Side-chain swaps in a nanobody modelled against a RelE/ParE family toxin

The target was a type II toxin-antitoxin system RelE/ParE family toxin from Methylococcaceae: MNWSVQIKEKAVKSLAKINRKDAETIWHFLENELPTMENPRQKGKALVVEFRGMWRYRIGDYRIICEIQDQKVTVMVIEVEHRSKVYKLH

The starting binder was a 120-residue nanobody: QVQLVESGGGLVQPGGSLRLSCAASGFISRLRLFSWVRQAPGEGFEWVSSIIGKVRVFDGDSAKGRFTTSRDDAKNTLYLQMSNLQPEDTGVYYCATRDIGSGDFEFDSWGQGTQVTVSS

The two are predicted to dock like this:
């Protein structure tokens, strides 16, 4: 494995509220795909405004917001949110 | 339905190391959280660490970085590597588990615990 993946408790709580099938798909990505990437930035996109310095992956209808910690060779999962929760009034 | 058996506790001198094991068996659902929890003499339970599958839950600075949790995928076994142990780490260390979809902090299975004693 190339990268360690860790998850913050807030993101665990978010995943616990997601239906089981979608949660399993996200967990598969976190356990099996993300850690094996040679470059974790080869997929996903940088977040440049509200979450400057963060990275996000799209898995189905969900966004997985991460901090990529190059010196620790670690991807920290900060938040998981449904893409339909994009705030429309900003 | 999940059975947990801890091992690896014992008596160590301050500054020493121990590796605790938690063997899990029975029906294990895919979204199951496993935790290490400890209880010092005369005190309540203290959460030490958690892991879901292969993904560790970030716990801030648990034991100031002295403890590392891991899982052996092939053996359904969790480990707690403890280093630079101090007398205040003395206590009974439990492995516990719950489905991540269950209510907050309601573990549905506990091991018997393993005693860790740090004394000169």
């Amino acid at each position: 494995m190339n990268w360690s993946v860790q998850i913050k408790e807030k993101a665990v709580k978010s995943l616990a509220k997601i239906n089981r099938k979608d949660a399993e798909t996200i967990w598969h990505f976190l356990e099996n795909e993300l850690p094996t990437m040679e470059n974790p930035r080869q997929k996903g996109k940088a977040l440049v405004v509200e979450f400057r310095g963060m990275w996000r992956y799209r898995i189905g209808d969900y966004r997985i917001i991460c901090e990529i910690q190059d010196q620790k060779v670690t991807v920290m999962v900060i938040e998981v949110e449904h893409r339909s929760k994009v705030y429309k009034l900003h | 339905q999940v059975q947990l058996v801890e091992s690896g506790g014992g008596l160590v001198q301050p500054g020493g190391s121990l590796r605790l094991s938690c063997a899990a068996s029975g029906f294990i659902s895919r979204l199951r959280l496993f935790s290490w929890v400890r209880q010092a003499p005369g005190e309540g339970f203290e959460w030490v660490s958690s892991i879901i599958g292969k993904v560790r839950v970030f716990d801030g600075d648990s034991a100031k970085g002295r403890f590392t949790t891991s899982r052996d995928d092939a053996k359904n076994t969790l480990y707690l590597q403890m280093s630079n142990l101090q007398p205040e780490d003395t206590g009974v260390y439990y492995c516990a588990t719950r489905d991540i979809g269950s209510g907050d902090f309601e573990f549905d299975s506990w091991g018997q615990g393993t005693q860790v004693t740090v004394s000169s």

Numbering is sequential along each chain, not by an antibody scheme. The site combined a target strand, Val5 to Lys8, with helical surfaces bearing Val12, Ala16, Arg20, Glu24 and Trp27. The binder's CDR2 paired with the strand through backbone hydrogen bonds, while CDR1 and CDR3 met the helices. All structures and outcomes here were computed, and none was measured. Each trial made swaps in the binder and was compared with the parent, the best design up to that point.

Trial 1. Leu31→Tyr + Ile52→Val + Val57→Ala altered CDR1 and CDR2. Leu31 had rested on target Arg20, Glu24 and Trp27, Ile52 on target Val12 and Trp27, and Val57 had only grazed the target. The result was a large predicted loss, with no reliable pose. Enlarging one side chain while trimming two may have spoiled the fit around target Trp27.

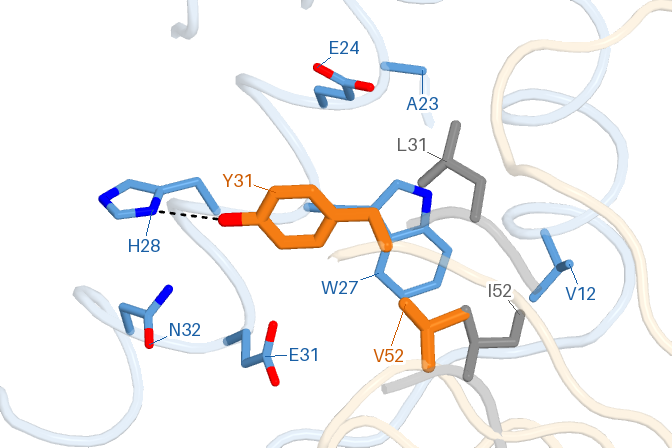
Leu31→Tyr and Ile52→Val near target Val12, Glu24 and Trp27, with old side chains gray, new ones orange and target residues blue. Dashes in these pictures mark polar contacts in a single prediction; only those that persist from model to model count as bonds in the text.

Trial 2. Ile52→Val + Arg56→Lys + Gly101→Leu again shortened residue 52. Arg56 had touched target Gln6 and bonded to the target Ile7 backbone, while Gly101 in CDR3 barely reached target Ala16. Predicted binding was essentially unchanged, and the parent stayed. Val52 lost target Val12 and Lys56 kept only the backbone bond, but Leu101 reached target Arg20 and Ala23, so gains and losses may have cancelled.

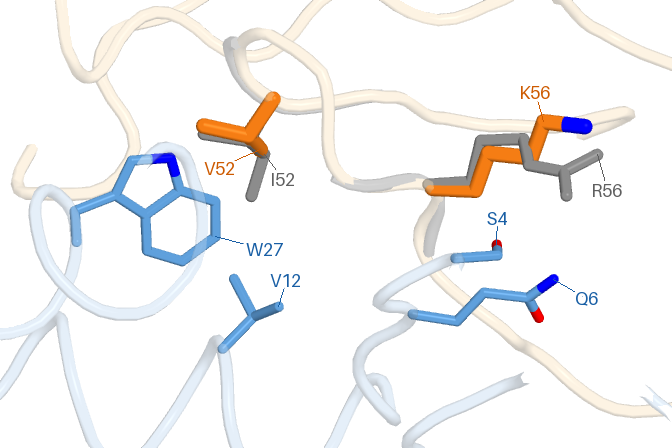
Arg56→Lys and Ile52→Val beside target Gln6, Val12 and Trp27.

Trial 3. Ser29→Ala + Arg56→Tyr + Asp99→Leu replaced Arg56 and two neighbours of target Arg20: Ser29 had skimmed it, and Asp99 had formed a salt bridge with it. The variant was a poorer predicted binder. Tyr56 preserved the arginine's contacts, but neither Ala29 nor Leu99 steadily touched the target, making the missing salt bridge the likeliest cause.

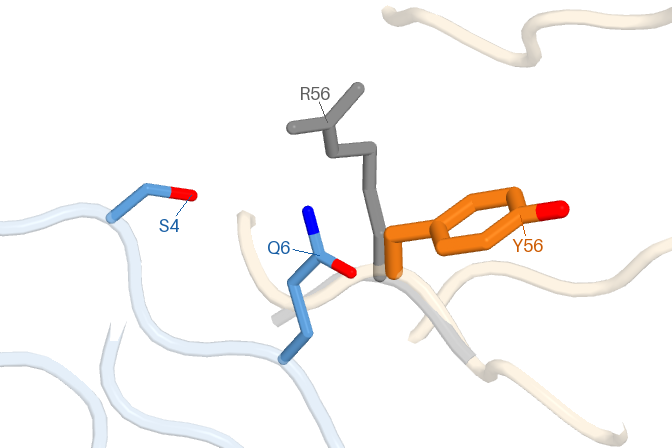
Arg56→Tyr beside target Ser4 and Gln6.

Trial 4. Arg30→Leu + Leu31→Met + Val55→Ile changed three residues around the target's Trp27 helix. Arg30 had formed a salt bridge with target Glu24, Leu31 had lain beside it, and Val55 had sat among target Val5, Gln6, Ile7, Trp27 and Leu30. A predicted gain made this the new parent. Binder Leu30 packed against target Glu24 and Trp27, Met31 exchanged target Arg20 for Ala23, and Ile55 added target Glu31. Fuller nonpolar packing probably outweighed the lost charge pair, though no one swap could be credited.

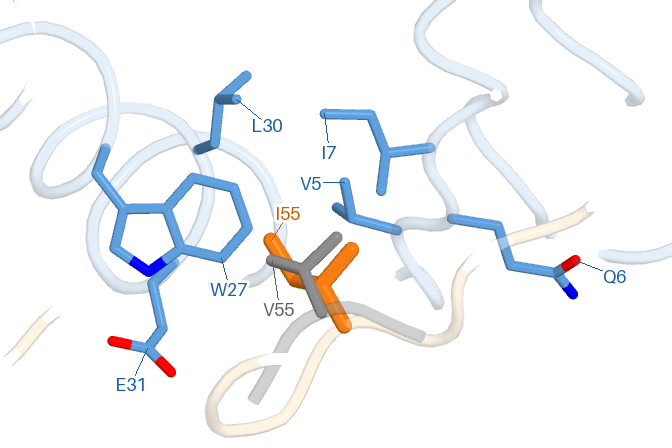
Val55→Ile among target Val5, Gln6, Ile7, Trp27, Leu30 and Glu31.

Trial 5. Ile52→Leu + Arg98→Tyr + Asp99→Gly involved the contact with target Val12 and Trp27, a CDR3 arginine with no steady partner, and the bridge to target Arg20. Predicted binding fell sharply. Tyr98 reached target Ala16, but Leu52 lost target Val12 and Gly99 made no lasting contact. The new packing apparently could not offset those losses.

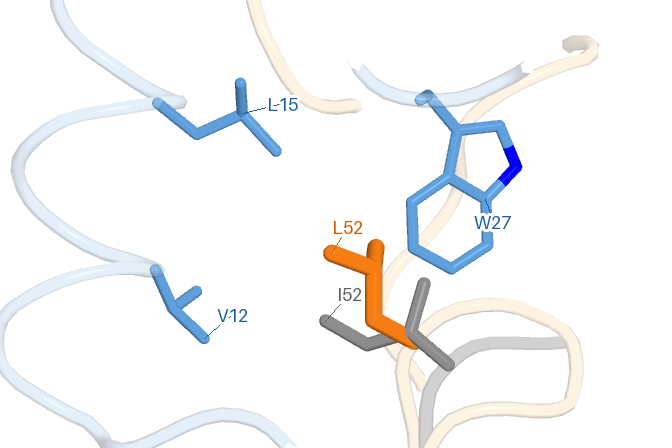
Ile52→Leu near target Val12, Leu15 and Trp27.

Trial 6. Met31→Tyr + Val57→Phe + Ile100→Thr touched all three loops. Met31 had contacted target Ala23, Glu24 and Trp27, Val57 target Glu9 and Val12, and Ile100 target Val12. This was a much poorer predicted binder, without a dependable pose. Two rigid rings may have crowded spaces that suited slimmer side chains.

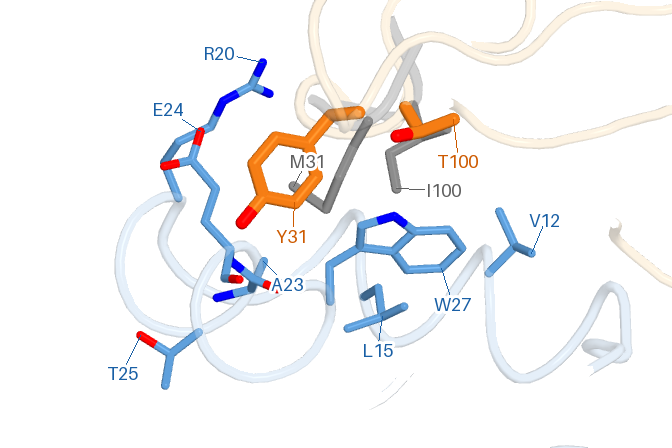
Met31→Tyr and Ile100→Thr laid onto the parent's pose, near target Val12, Ala23, Glu24 and Trp27.

Trial 7. Ile52→Phe + Ile55→Val + Val57→Ala resized the CDR2 residues covering target Val12, Trp27 and the strand. A large predicted loss followed, and the binder could not be placed with confidence. Because the starting design had accommodated Val55, suspicion fell more on the bulky Phe52 or the shortened Ala57.

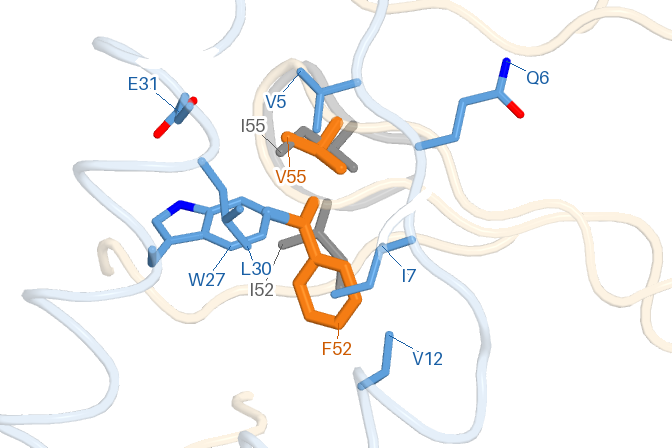
Ile55→Val and Ile52→Phe near target Ile7, Val12 and Trp27.

Trial 8. Leu30→Ala + Ile55→Phe + Ile100→Trp replaced binder residues lying against target Glu24 and Trp27, in the strand-helix groove, and on target Val12, respectively. The variant was a far poorer predicted binder with no credible pose. Phenylalanine may have overfilled the groove, although the other swaps could also have been responsible.

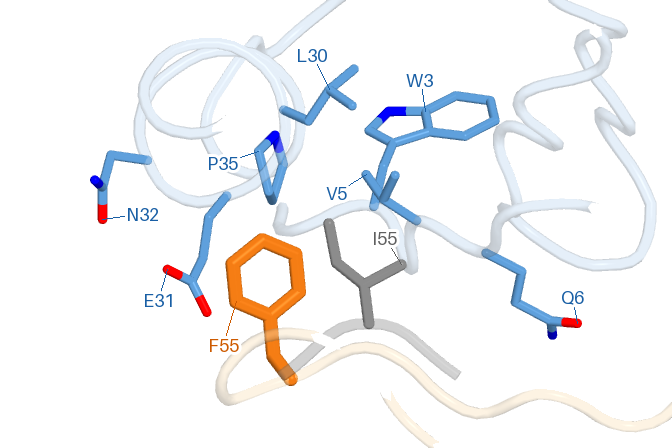
Ile55→Phe laid onto the parent's pose, near target Val5, Gln6, Leu30 and Glu31.

Trial 9. Arg56→Asn + Asp99→Tyr + Ile100→Leu changed the residues that bonded to the target Ile7 backbone, paired with target Arg20 and touched target Val12. The predicted loss was large, and the pose uncertain. Tyrosine could not supply the aspartate's negative charge, which may explain part of the decline.

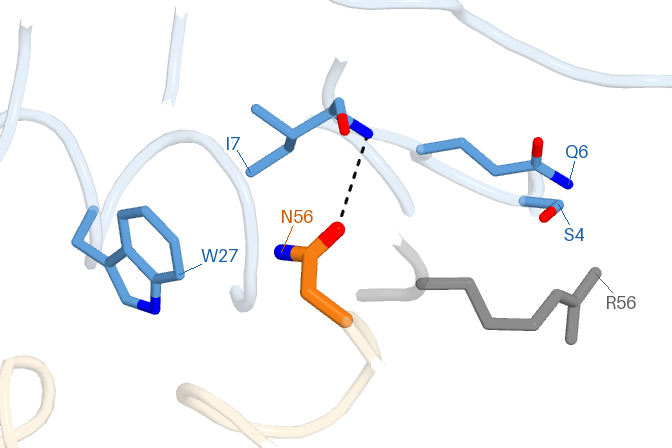
Arg56→Asn near target Ser4, Gln6, Ile7 and Trp27.

Trial 10. Ile55→Val + Arg56→Leu + Gly101→Thr altered the groove residue, its strand-pairing neighbour, and a glycine just brushing target Ala16 and Arg20. Predicted binding dropped steeply, and no trustworthy pose emerged. The contacts offered no clear explanation, since valine had served at 55 before and leucine could still form a backbone bond.

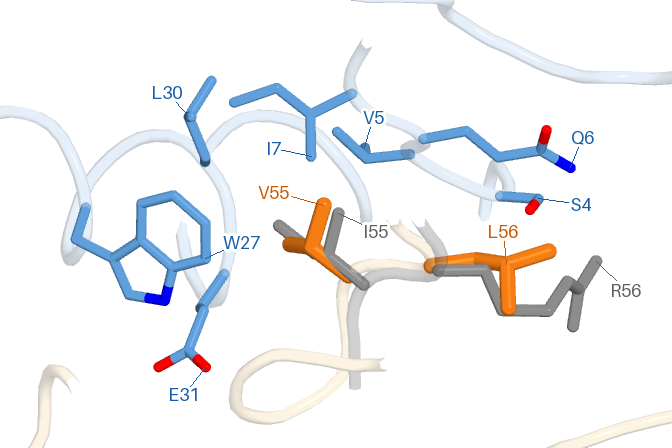
Ile55→Val and Arg56→Leu near target Val5, Gln6, Ile7 and Trp27.

Trial 11. Ile52→Leu alone changed the shape, but not the size, of the side chain against target Val12 and Trp27. It gave a predicted loss. Leu52 still touched both residues, so the contacts did not account for it. Isoleucine's branch next to the backbone may have fitted more snugly or steadied the CDR2 strand.

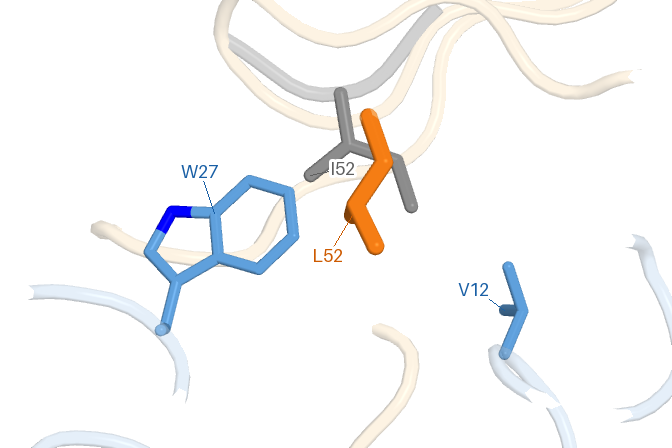
Ile52→Leu beside target Val12 and Trp27.

Trial 12. Ile52→Tyr + Asp59→Glu + Asp99→Tyr replaced the same isoleucine, a CDR2 aspartate at the fringe of target Glu9, and the partner of target Arg20. A much poorer predicted binder resulted, lacking a reliable pose. Crowding at target Trp27 and removal of the salt bridge were both plausible causes.

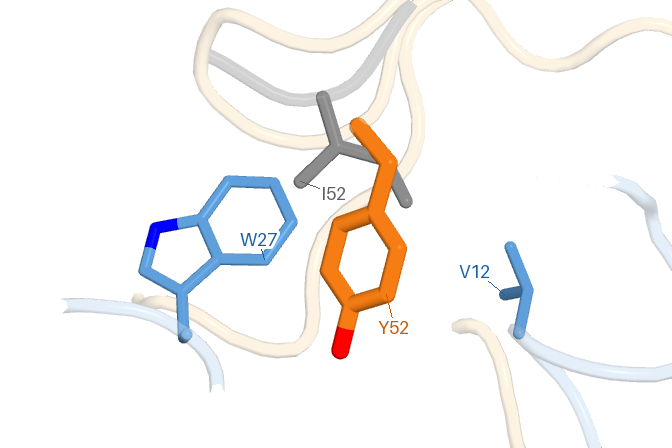
Ile52→Tyr beside target Val12 and Trp27.

Trial 13. Ile52→Asp + Phe58→Leu + Phe105→Tyr put a charge opposite target Val12 and Trp27. Phe58 had bonded to the backbone of target Ile7 and Glu9 and covered target Lys8 and Met76, while Phe105 had grazed target Lys13. The outcome was a large predicted loss with no settled pose. Burying a carboxylate against nonpolar side chains was probably costly.

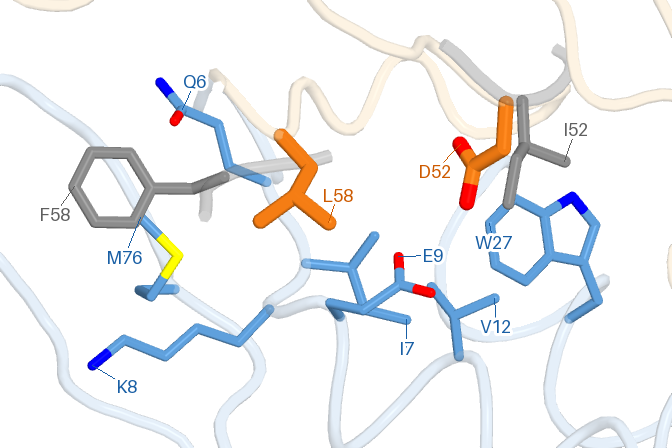
Phe58→Leu and Ile52→Asp laid onto the parent's pose, near target Lys8, Val12, Trp27 and Met76.

Trial 14. Ile55→Leu + Asp59→Gly + Gly101→Pro changed the groove residue and two marginal contacts, with target Glu9 and with target Ala16 and Arg20. The variant was a far poorer predicted binder. Pro101 packed against the latter pair, but Leu55 lost target Gln6 and Gly59 had no steady partner. A looser groove fit or altered backbone flexibility may have been responsible.

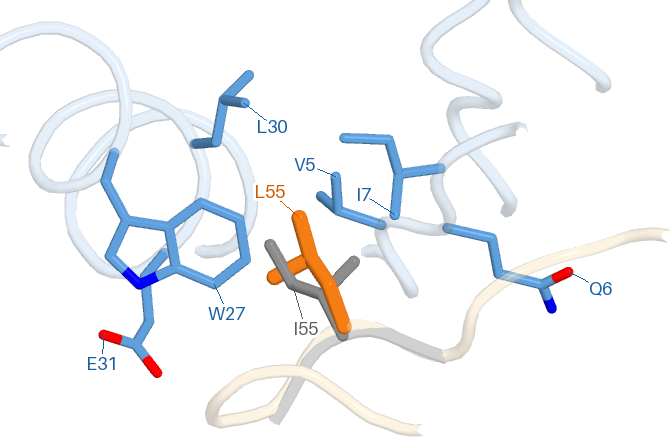
Ile55→Leu among target Val5, Gln6, Ile7, Trp27, Leu30 and Glu31.

Trial 15. Gly101→Phe alone placed a ring where the binder had scarcely reached target Ala16 and Arg20. This was a better predicted binder and became the parent. Phe101 lay against target Ala16, Arg20 and Ala23, and binder Ile100 also met target Ala16. The small alanines probably left room for a flat ring, with the arginine's long side chain alongside.

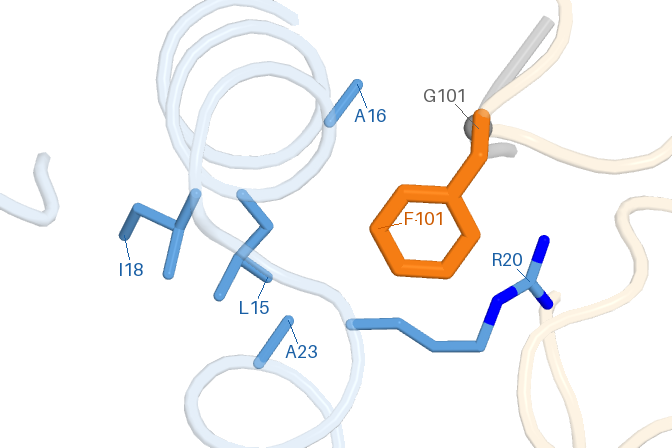
Gly101→Phe near target Leu15, Ala16, Ile18, Arg20 and Ala23.

Trial 16. Ile55→Tyr + Arg56→His + Val57→Gly rewrote the stretch that filled the groove, bonded to target Ile7 and touched target Glu9. The predicted loss was large. Tyr55 only skimmed target Val5 and Gln6, His56 bonded to the target Val5 backbone instead, and Gly57 lost contact. Binder Ile52 also left target Val12, and Lys54 lost its backbone bond to target Glu31, suggesting that CDR2 had shifted.

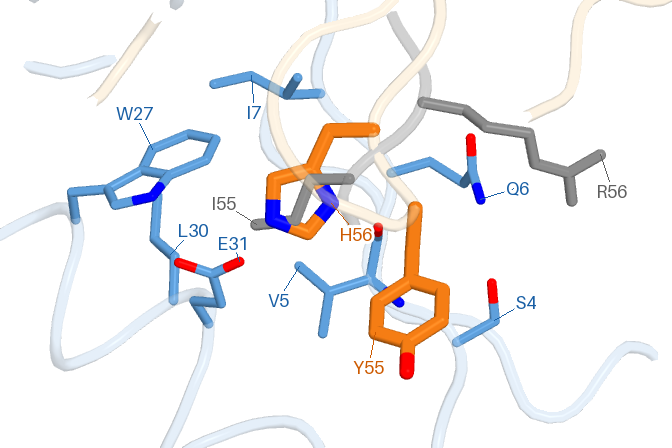
Ile55→Tyr and Arg56→His near target Val5, Gln6, Ile7 and Trp27.

Trial 17. Phe58→Ile + Asp104→Thr + Phe107→Leu replaced the ring over target Lys8 and Met76, whose backbone bonded to target Ile7, and two CDR3 residues without steady contacts. The swaps brought a predicted gain and were carried forward. Ile58 packed against target Gln6 and Met76 and bonded to the backbone of both target Ile7 and Glu9. Isoleucine's preference for strands may have helped, though Thr104 and Leu107, still without lasting contacts, could have acted through loop shape.

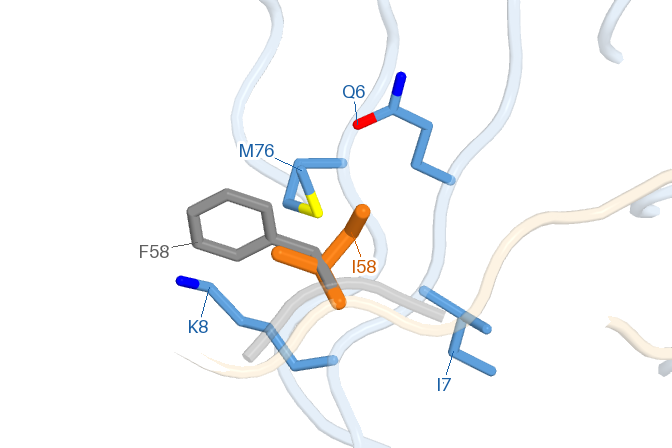
Phe58→Ile beside target Gln6, Ile7, Lys8 and Met76.

Trial 18. Ile55→Asn + Ile100→Pro + Phe101→Ile altered the groove residue and the CDR3 pair on target Ala16, of which Phe101 also covered target Arg20 and Ala23. Predicted binding fell heavily, leaving no dependable pose. A polar amide probably suited the largely nonpolar groove poorly, and the ring at 101 was gone as well.

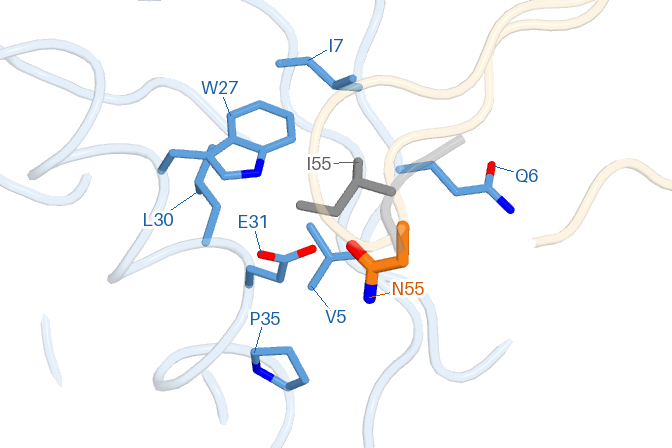
Ile55→Asn laid onto the parent's pose, near target Val5, Ile7, Trp27 and Leu30.

Trial 19. Ile55→Leu + Ile58→Asn + Asp59→Tyr replaced two isoleucines touching target Gln6 and an aspartate close to the like-charged target Glu9. This was a much poorer predicted binder. Tyr59 packed against target Glu9 and Asn58 kept its backbone bonds, but residues 55 and 58 both lost target Gln6, which binder Arg56 picked up. Any relief of repulsion seemed outweighed by poorer packing along the strand.

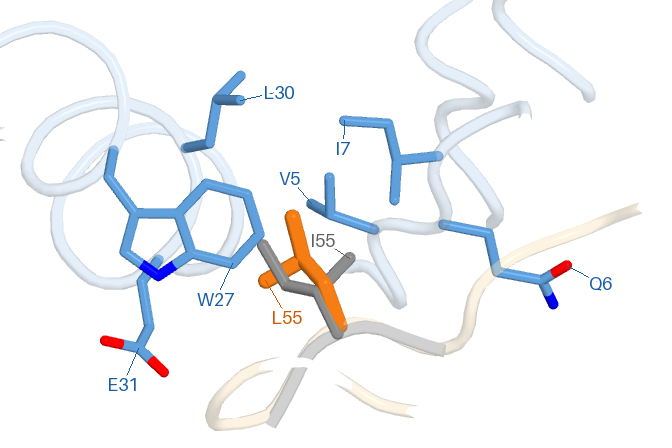
Ile55→Leu among target Val5, Gln6, Ile7, Trp27, Leu30 and Glu31.

The best design came from trial 17 and carried Arg30→Leu + Leu31→Met + Val55→Ile + Phe58→Ile + Gly101→Phe + Asp104→Thr + Phe107→Leu. It was a far better predicted binder than the start, with a confidently modelled interface.

Its sequence was: QVQLVESGGGLVQPGGSLRLSCAASGFISLMRLFSWVRQAPGEGFEWVSSIIGKIRVIDGDSAKGRFTTSRDDAKNTLYLQMSNLQPEDTGVYYCATRDIFSGTFELDSWGQGTQVTVSS

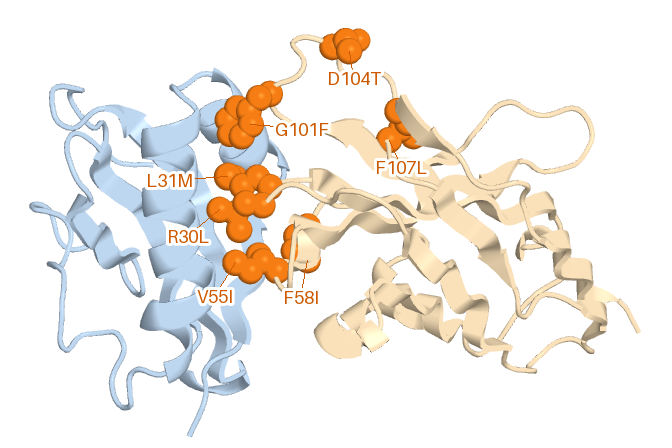
The final complex, with the target pale blue, the binder pale orange and side chains that differ from the start as orange spheres.

The predictions favored a binder whose CDR2 paired with the backbone of target Ile7 and Glu9 through residues 56 and 58, flanked by branched, nonpolar side chains. These were Ile52 against target Val12 and Trp27, Ile55 in the groove between strand and helix, Val57 by target Glu9 and Val12, and Ile58 over target Gln6 and Met76. On the helices, they favored nonpolar binder Leu30 and Met31 around target Glu24 and Trp27, Ile100 and an aromatic Phe101 over target Ala16, and a negative Asp99 to pair with target Arg20.

The predictions argued against rings at binder positions 31, 52 and 55, polar groups at 52 and 55, leucine at either of those two, shrinking Val57, and removing Asp99. Only the benefit of Phe101 and the cost of Leu52 were shown by single swaps, so the other preferences remain inferences from swaps made together.